# Designing a minibinder against a TfoX N-terminal domain

The binder covers a surface where several β-strands meet the loops around them. Methionines and aromatic side chains make the middle greasy, while lysines, arginines and exposed backbone line the edge. The target is a TfoX N-terminal domain-containing protein from Nocardioidaceae, and the sequence shown may be just one domain of it.

Target: MAYDVELADRIRDVLETTDDLDVPSEVVEKQMFGGLGFLVGGHMAVAAGSRGDLMVRVDPDRAPELLALAHVEPMVMSGRPAEGWLRVAAEGCLEVDDLRRWVEVGLERVRQLPPKPGKG

Starting binder, a helical minibinder of 66 residues: SEEEYLNTPEYKEKMKEFIKELKILIKAGKTQKEIMSKMKKVVNSLGLGYYLDEDDIEYIALELSQ

Here is the predicted structure of the unmutated complex.
Amino acid sequence: MAYDVELADRIRDVLETTDDLDVPSEVVEKQMFGGLGFLVGGHMAVAAGSRGDLMVRVDPDRAPELLALAHVEPMVMSGRPAEGWLRVAAEGCLEVDDLRRWVEVGLERVRQLPPKPGKG
Amino acid sequence: SEEEYLNTPEYKEKMKEFIKELKILIKAGKTQKEIMSKMKKVVNSLGLGYYLDEDDIEYIALELSQ
Repeated sequence: MAYDVELADRIRDVLETTDDLDVPSEVVEKQMFGGLGFLVGGHMAVAAGSRGDLMVRVDPDRAPELLALAHVEPMVMSGRPAEGWLRVAAEGCLEVDDLRRWVEVGLERVRQLPPKPGKG
Repeated sequence: SEEEYLNTPEYKEKMKEFIKELKILIKAGKTQKEIMSKMKKVVNSLGLGYYLDEDDIEYIALELSQ
């Protein structure tokens, strides 16, 4: 039920060093069942899982090209591939540049969505 | 406060019912669209809409499905 604290810290570090200077103040953290979510405009961009894996929100139209990358797996809902999310195994997040790219993928997706009222 | 309500037995019982309903749909093999549609209604009927939005429902459903 707990999330990977080291991964969460690494995500925070990536967010602090992104090219967009406003990102660190825009991100809200929310503890979820089994993970720690990082939200922008009320939308979860990424979540730190419990085993070092990363959940990443993606444009469904881009998912096929992203799934071709190493260490990327589709998320499953009810025994079926779920749209809009990918899981990146811990091995795909070891390098800071790889983690940054995945965090940026999630951020890019959620910035395409209209902000949710009252949640930031 | 919102944090105080999250610790009440009332909230915890509502969450248990939410999880129970969600697990039924997952075990039945319902589609993502069907799960989201039904569970939005369940959240509203339980009075959880202020605390659980669409992203919360989707995240919990994904976590329970892995």

Every structure here, and every verdict on whether binding rises, falls or holds, is computed rather than measured. Each mutant is compared with the parent sequence, meaning the best design so far, and substitutions always refer to the binder.

## Helix 4 and the supporting helices

Problem: Explain briefly how p.Leu62Ile + p.Glu63Leu changes predicted binding.

Solution: It leaves predicted binding about as it is, so the parent stays. Both positions lie in helix 4. Ile62 keeps leucine's contacts with the target's Met75, Met77 and Trp85 and adds Ala82. Leu63, like the glutamate, rests on the target's Phe33, and also reaches its Met55. The extra hydrophobic contact brings no clear gain.

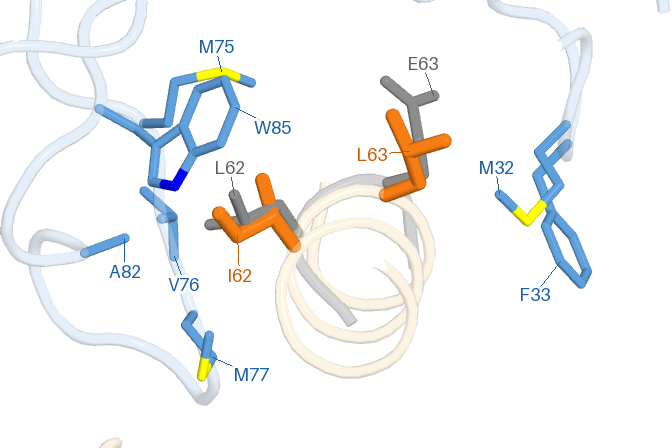
The p.Leu62Ile + p.Glu63Leu site near the target's Phe33, Met75, Met77 and Trp85, with old side chains gray, new ones orange and target residues blue. These views use one predicted model apiece and draw its polar contacts as dashes; the text counts only contacts that most of the models share.

Problem: Would p.Asp56Gly + p.Leu62Gln hurt how this binder sticks to the target?

Solution: Yes, it is predicted to hurt. Glycine gives up binder Asp56's salt bridge to the target's Lys30 and most of its contact with the target's Met32, and may loosen helix 4. Gln62 puts a polar amide among leucine's greasy partners. Either could be responsible.

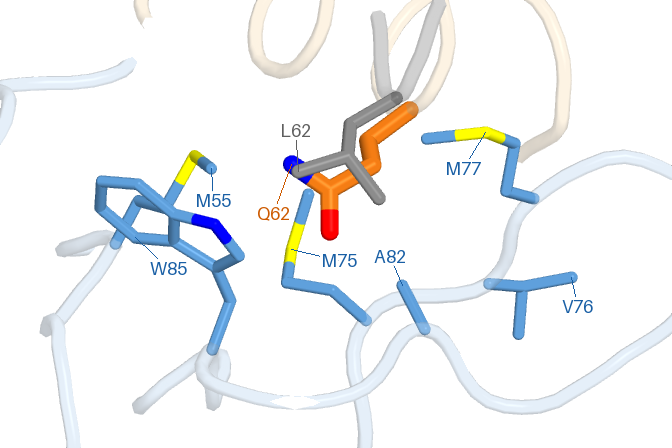
A view of p.Leu62Gln beside the target's Met75, Met77 and Trp85.

Problem: State how p.Ile26Val + p.Ser65Gln alters the modelled interaction.

Solution: The modelled interaction is essentially unaltered. In helix 2, isoleucine packs and hydrogen-bonds against the target's Ser78, which valine only grazes. Gln65, late in helix 4, preserves serine's contact with the target's Met77 and its bond to the Ser78 backbone, which may explain the tolerance.

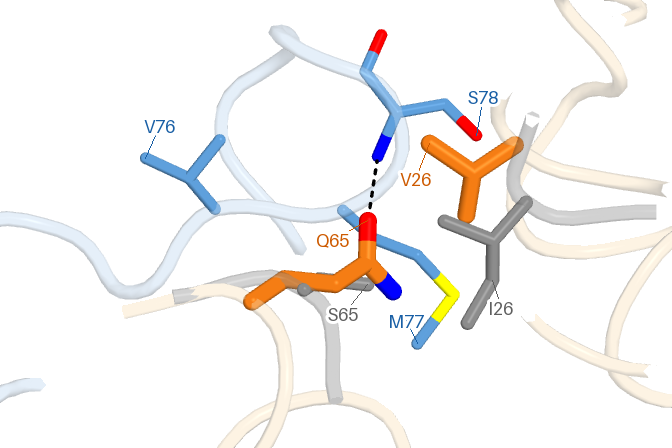
The p.Ile26Val + p.Ser65Gln site with the target's Val76, Met77 and Ser78.

Problem: What is the expected affinity change for p.Glu2Lys?

Solution: A large expected decrease, with no reliable bound structure. Binder Glu2, in helix 1, has no lasting contact with the target, so contacts do not explain this. Repulsion from the target's lysine-bearing tail is one possibility.

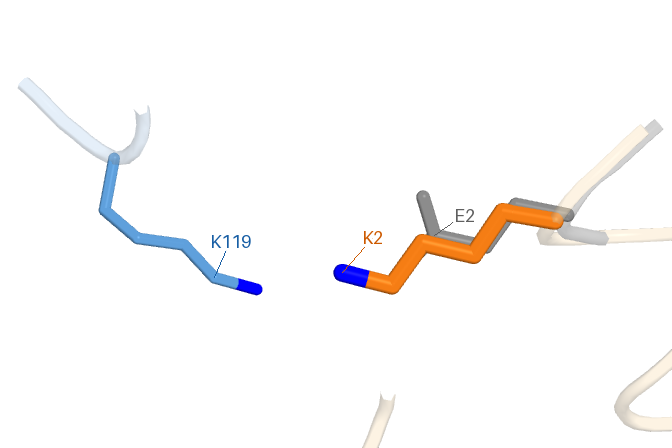
The p.Glu2Lys mutant laid onto the parent's pose, with the target's Lys119.

Problem: What does p.Ile35Val + p.Leu62Arg do to computed binding?

Solution: It erodes computed binding. Shortening binder Ile35, in helix 3, removes its contact with the target's Met77. Arg62 still lies against the target's Met75, Met77 and Trp85, but brings a charge into that oily patch. Both changes plausibly cost something.

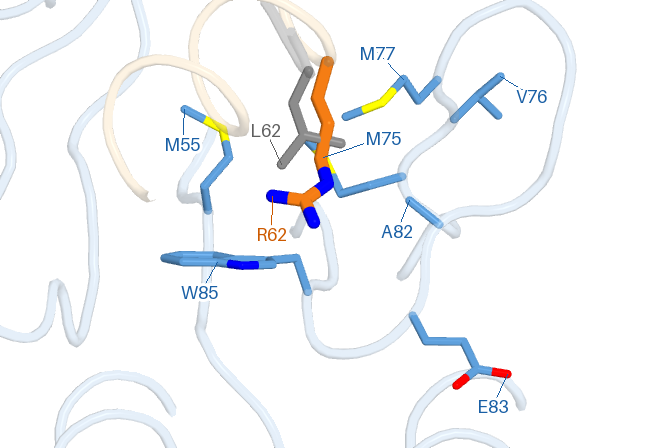
A view of p.Leu62Arg among the target's Met75, Met77, Ala82 and Trp85.

Problem: Would p.Tyr59Gly + p.Ser65Ala weaken the binder's hold?

Solution: Yes, it is predicted to weaken it severely, and no convincing complex emerges. Binder Tyr59, midway along helix 4, nestles among the target's Met32, Phe33, Met44 and Met55 and bonds to its Gly35 backbone. Glycine would leave that space empty, while Ala65 lacks the hydroxyl that bonds to the target's Ser78. The missing ring is the likelier cause.

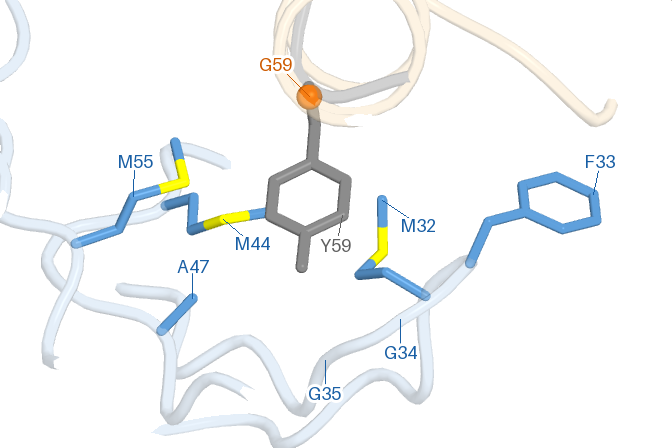
The p.Tyr59Gly substitution laid onto the parent's pose, with the target's Met32, Phe33, Met44 and Met55.

## The rim around the target's Met77 and Trp85

Problem: State the modelled effect of p.Gln32Phe on the interaction.

Solution: The modelled interaction is much the same. Binder Gln32, in helix 3, touches the target's Met77 and Ala82 and hydrogen-bonds to its Glu83 backbone. Phenylalanine keeps only the Met77 contact, so that bond appears dispensable.

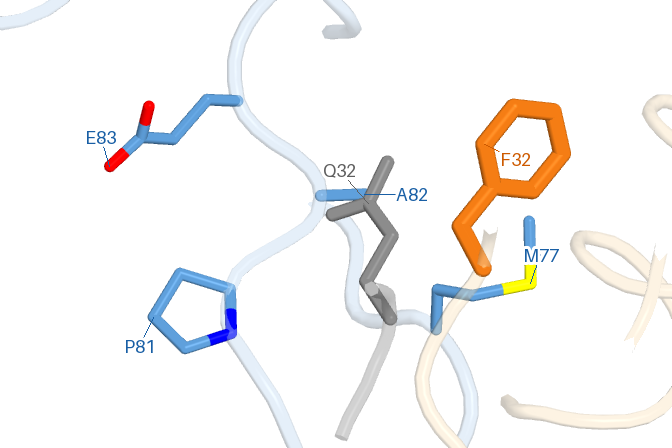
A view of p.Gln32Phe near the target's Met77, Ala82 and Glu83.

Problem: What affinity change should we expect from p.Glu58Ala?

Solution: A predicted increase, and this mutant becomes the parent. In helix 4, glutamate packs and hydrogen-bonds against the target's Trp85, whereas alanine just brushes it. The binder's Glu54 gains a salt bridge to the target's Lys116, and its Asp55 settles against the target's Met44. A small, helix-friendly residue may seat the helix better while sparing a charge from partial burial.

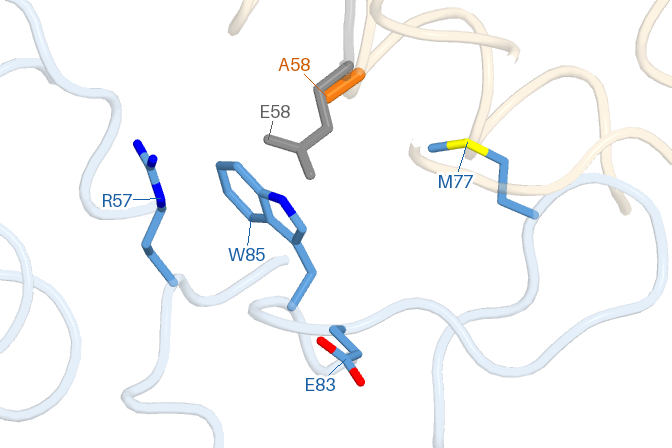
A view of p.Glu58Ala beside the target's Arg57, Met77 and Trp85.

Problem: Explain how p.Gln32Ile changes predicted binding.

Solution: It erodes predicted binding sharply. Like phenylalanine, isoleucine keeps only the target's Met77, so losing glutamine's bond cannot be the whole explanation. Here the binder's Ile26 and Gly29 also let go of the target's Ser78 and Arg80. Perhaps the β-branched side chain disturbs this corner of helix 3.

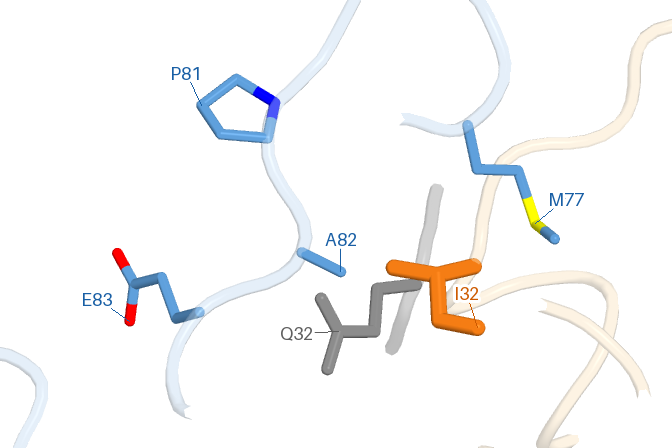
A view of p.Gln32Ile near the target's Met77, Pro81 and Glu83.

## The central face of helix 4

Problem: Would p.Tyr59Leu + p.Ser65Asn hurt binding?

Solution: Yes, it is predicted to hurt badly, leaving no dependable pose. The parent's Tyr59 fills the space between the target's Met32, Met44, Ala47 and Met55. Leucine is hydrophobic but shorter and not flat. Since position 65 has already accepted an amide, suspicion falls mainly on position 59.

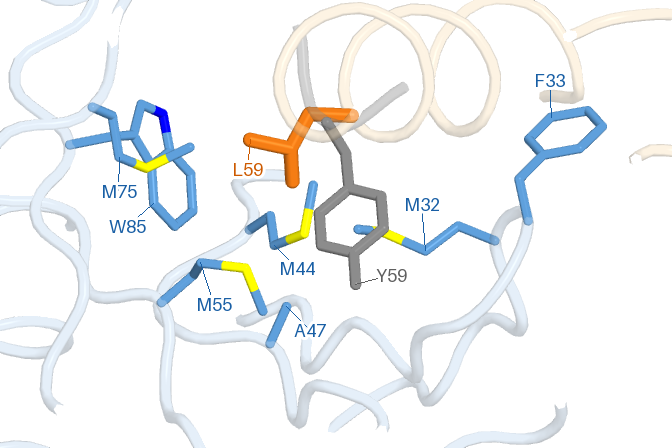
A view of p.Tyr59Leu among the target's Met32, Met44, Ala47 and Met55.

Problem: State how p.Asp55Asn + p.Glu63Tyr alters the computed interaction.

Solution: The computed interaction is greatly diminished, and the binder cannot be placed with confidence. Asparagine lacks the charge with which binder Asp55 pairs with the target's Arg57 and Lys116. Tyr63 adds a bulky ring where this parent's glutamate makes no stable contact. This mutant alone cannot separate the effects.

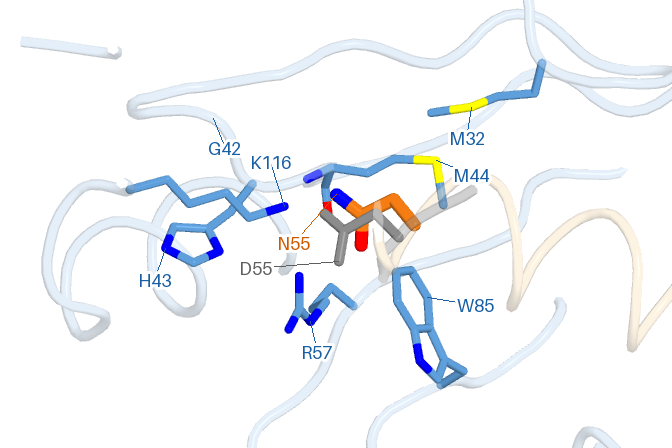
The p.Asp55Asn substitution laid onto the parent's pose, with the target's Met44, Arg57 and Lys116.

Problem: What is the expected affinity change for p.Tyr59Leu + p.Ile60Val?

Solution: A large expected drop, again without a trustworthy complex. Valine trims binder Ile60, which leans on the target's Phe33. Leu59 has now fared poorly alongside different substitutions, strengthening the inference that its pocket needs the ring.

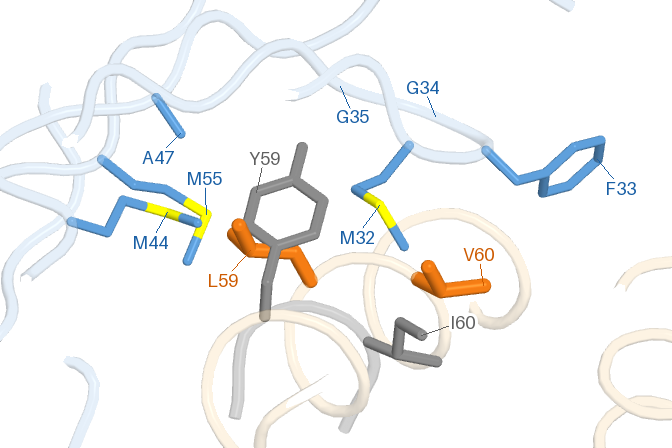
The p.Tyr59Leu + p.Ile60Val site with the target's Met32, Phe33, Met44 and Met55.

Problem: Explain briefly what p.Leu6Glu + p.Leu62Tyr does to predicted binding.

Solution: It boosts predicted binding, and both substitutions enter the parent sequence. Position 6, in helix 1, has no persistent target contact before or after. Tyr62 keeps leucine's contacts with the target's Met55 and Met75, leaves Met77 and Trp85, and hydrogen-bonds to the target's Arg51, Asp53 and Arg87. A ring with a polar tip seems suited to this border between greasy and charged surface, though Glu6 may contribute too.

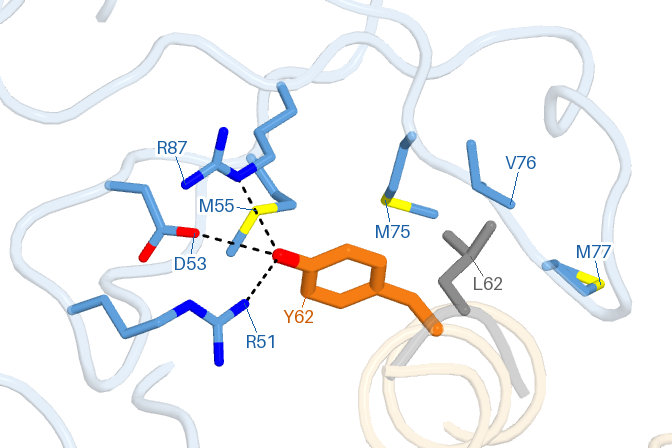
A view of p.Leu62Tyr with the target's Arg51, Asp53, Met55, Met75 and Arg87.

Problem: Would p.Tyr59Lys + p.Gln66Tyr hurt how the binder sticks?

Solution: Yes, it is predicted to hurt a great deal. Lys59 keeps tyrosine's bond to the target's Gly34 backbone and much of its packing, but carries a charge in among methionines. At the binder's C-terminus, Tyr66 trades a bond to the target's Val76 backbone for contacts with its Arg51 and Arg87. Losing the ring at 59 again seems the likelier cause.

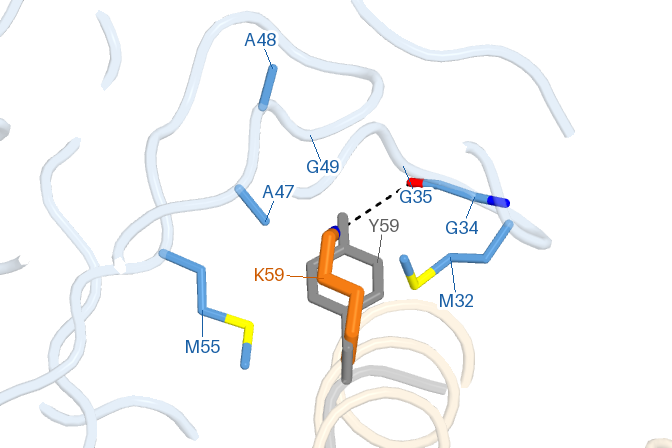
A view of p.Tyr59Lys among the target's Met32, Gly34, Ala47 and Met55.

Problem: State how p.Glu2Asp + p.Asp55Asn alters the modelled interaction.

Solution: The modelled interaction is enhanced, and this becomes the parent. Binder Asp2 skims the target's Pro117 to Lys119. Asn55 gives up aspartate's salt bridges and Met44 contacts, instead resting on the target's Arg57 and bonding through its own backbone to the target's Trp85. The pose shifts: the binder's Glu6 pairs with the target's Lys30, and its Met15 meets the target's Phe33. Neither substitution can be credited alone, but the earlier loss with Asn55 probably reflects Tyr63 or the different parent.

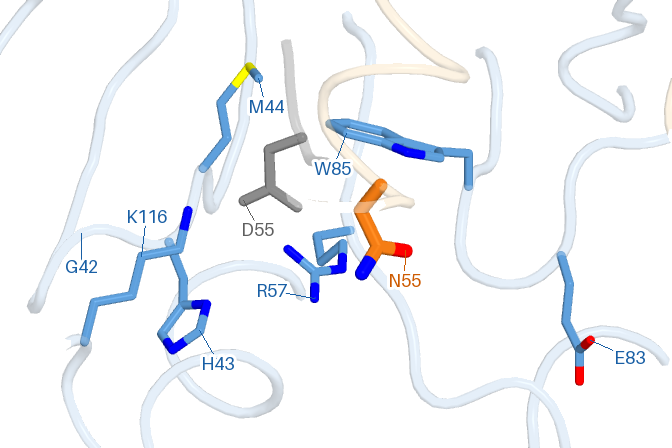
A view of p.Asp55Asn near the target's Met44, Arg57, Trp85 and Lys116.

## The binder's loops and the flanks of helix 4

Problem: What affinity change is expected for p.Lys30Tyr + p.Tyr50Phe?

Solution: None to speak of is predicted. Both are loop positions. Binder residue 30 hardly meets the target's Ser78 in either form, and Phe50 lies on the target's Pro117 just as tyrosine does, suggesting the hydroxyl matters little.

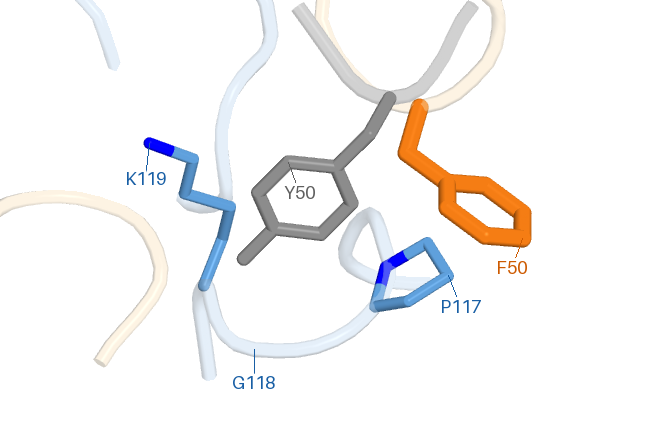
A view of p.Tyr50Phe with the target's Pro117, Gly118 and Lys119.

Problem: Explain how p.Asp56Tyr changes computed binding.

Solution: It erodes computed binding severely. Binder Asp56 touches the target's Met32 and forms a salt bridge with its Lys116. Tyrosine packs against the target's Lys30 and Met32 but cannot pair charges. The pose moves, and binder Gln32 loses its bonds to the target's Met77 and Arg80 backbone. With the glycine mutant, this suggests an acid belongs here.

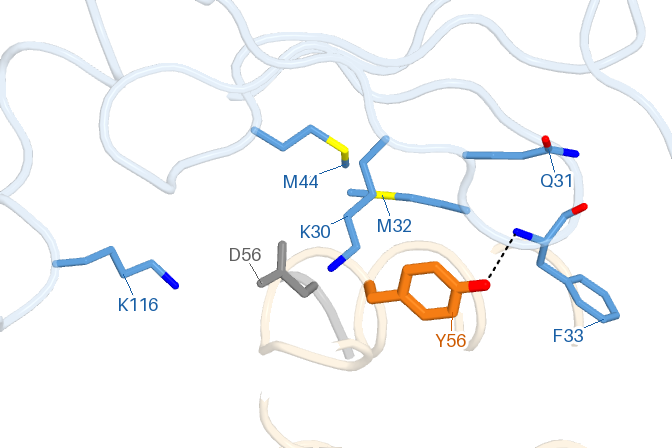
A view of p.Asp56Tyr beside the target's Lys30, Met32 and Lys116.

Problem: Would p.Glu6Arg + p.Tyr62Glu hurt binding?

Solution: Yes, the predicted loss is large. Binder Arg6 removes the salt bridge to the target's Lys30 and puts a like charge nearby. Glu62 gains a salt bridge to the target's Arg87, but loses the ring's contact with the target's Met55, and the pose shifts. Either substitution could account for the loss.

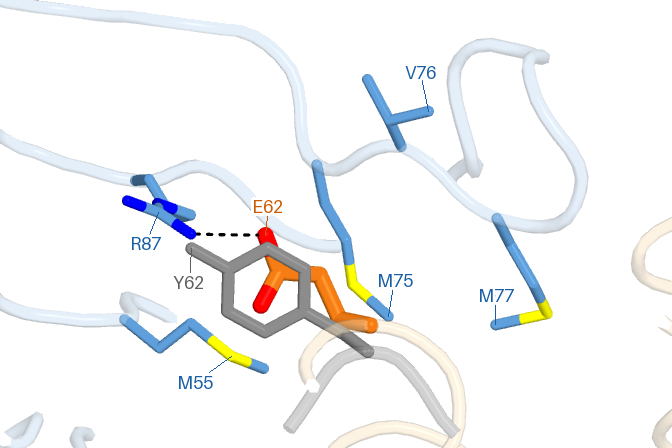
A view of p.Tyr62Glu with the target's Met55, Met75 and Arg87.

Problem: State the modelled effect of p.Tyr50Arg + p.Glu63Leu.

Solution: It leaves the modelled interaction roughly unaltered, so the parent stays. Binder Arg50 still lies on the target's Pro117. Leu63 exchanges glutamate's hydrogen bonds to the target's Ser50 for packing against its Met32 and Phe33, apparently an even trade.

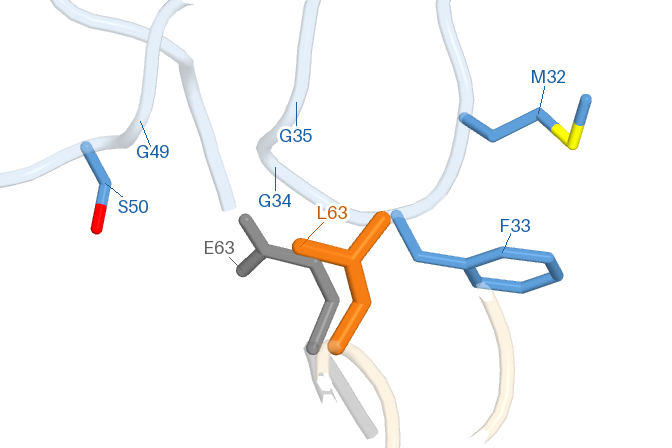
A view of p.Glu63Leu near the target's Met32, Phe33, Gly34 and Ser50.

## The interface as a whole

The best design carries p.Glu2Asp + p.Leu6Glu + p.Asp55Asn + p.Glu58Ala + p.Leu62Tyr. Its predicted binding is far better than the starting binder's, and its interface is modelled with confidence.

Final binder: SDEEYENTPEYKEKMKEFIKELKILIKAGKTQKEIMSKMKKVVNSLGLGYYLDENDIAYIAYELSQ

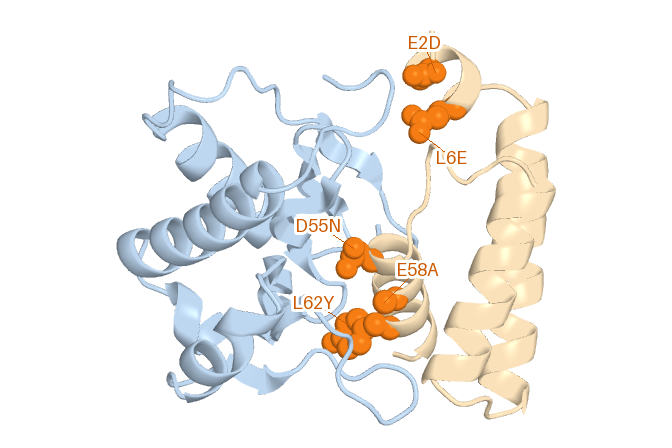
The final complex, with the target pale blue, the binder pale orange and side chains that differ from the start as orange spheres.

The predictions favor a binder anchored by helix 4. Its Tyr59 sits among the target's Met32, Met44, Ala47, Met55, Met75 and Trp85, and every mutant replacing it fares far worse. Tyrosine is also favored at binder position 62, against the target's Met55 and Met75, with a small alanine at 58. Around this core, the binder's Met15, Ile19 and Ile60 cover the target's Phe33, while its Gln32, Met36 and Ala61 meet the target's Met77.

At the basic rim, the predictions favor acids: binder Asp53 and Asp56 for the target's Lys116, and binder Glu6 for the target's Lys30. Binder position 55 can be a neutral asparagine in the final pose, and positions 30 and 50 appear forgiving. The changes to avoid are lysine at binder position 2, isoleucine at 32 and tyrosine at 56. On evidence from paired substitutions only, so are glutamine or a charged residue at 62 and any loss of the ring at 59.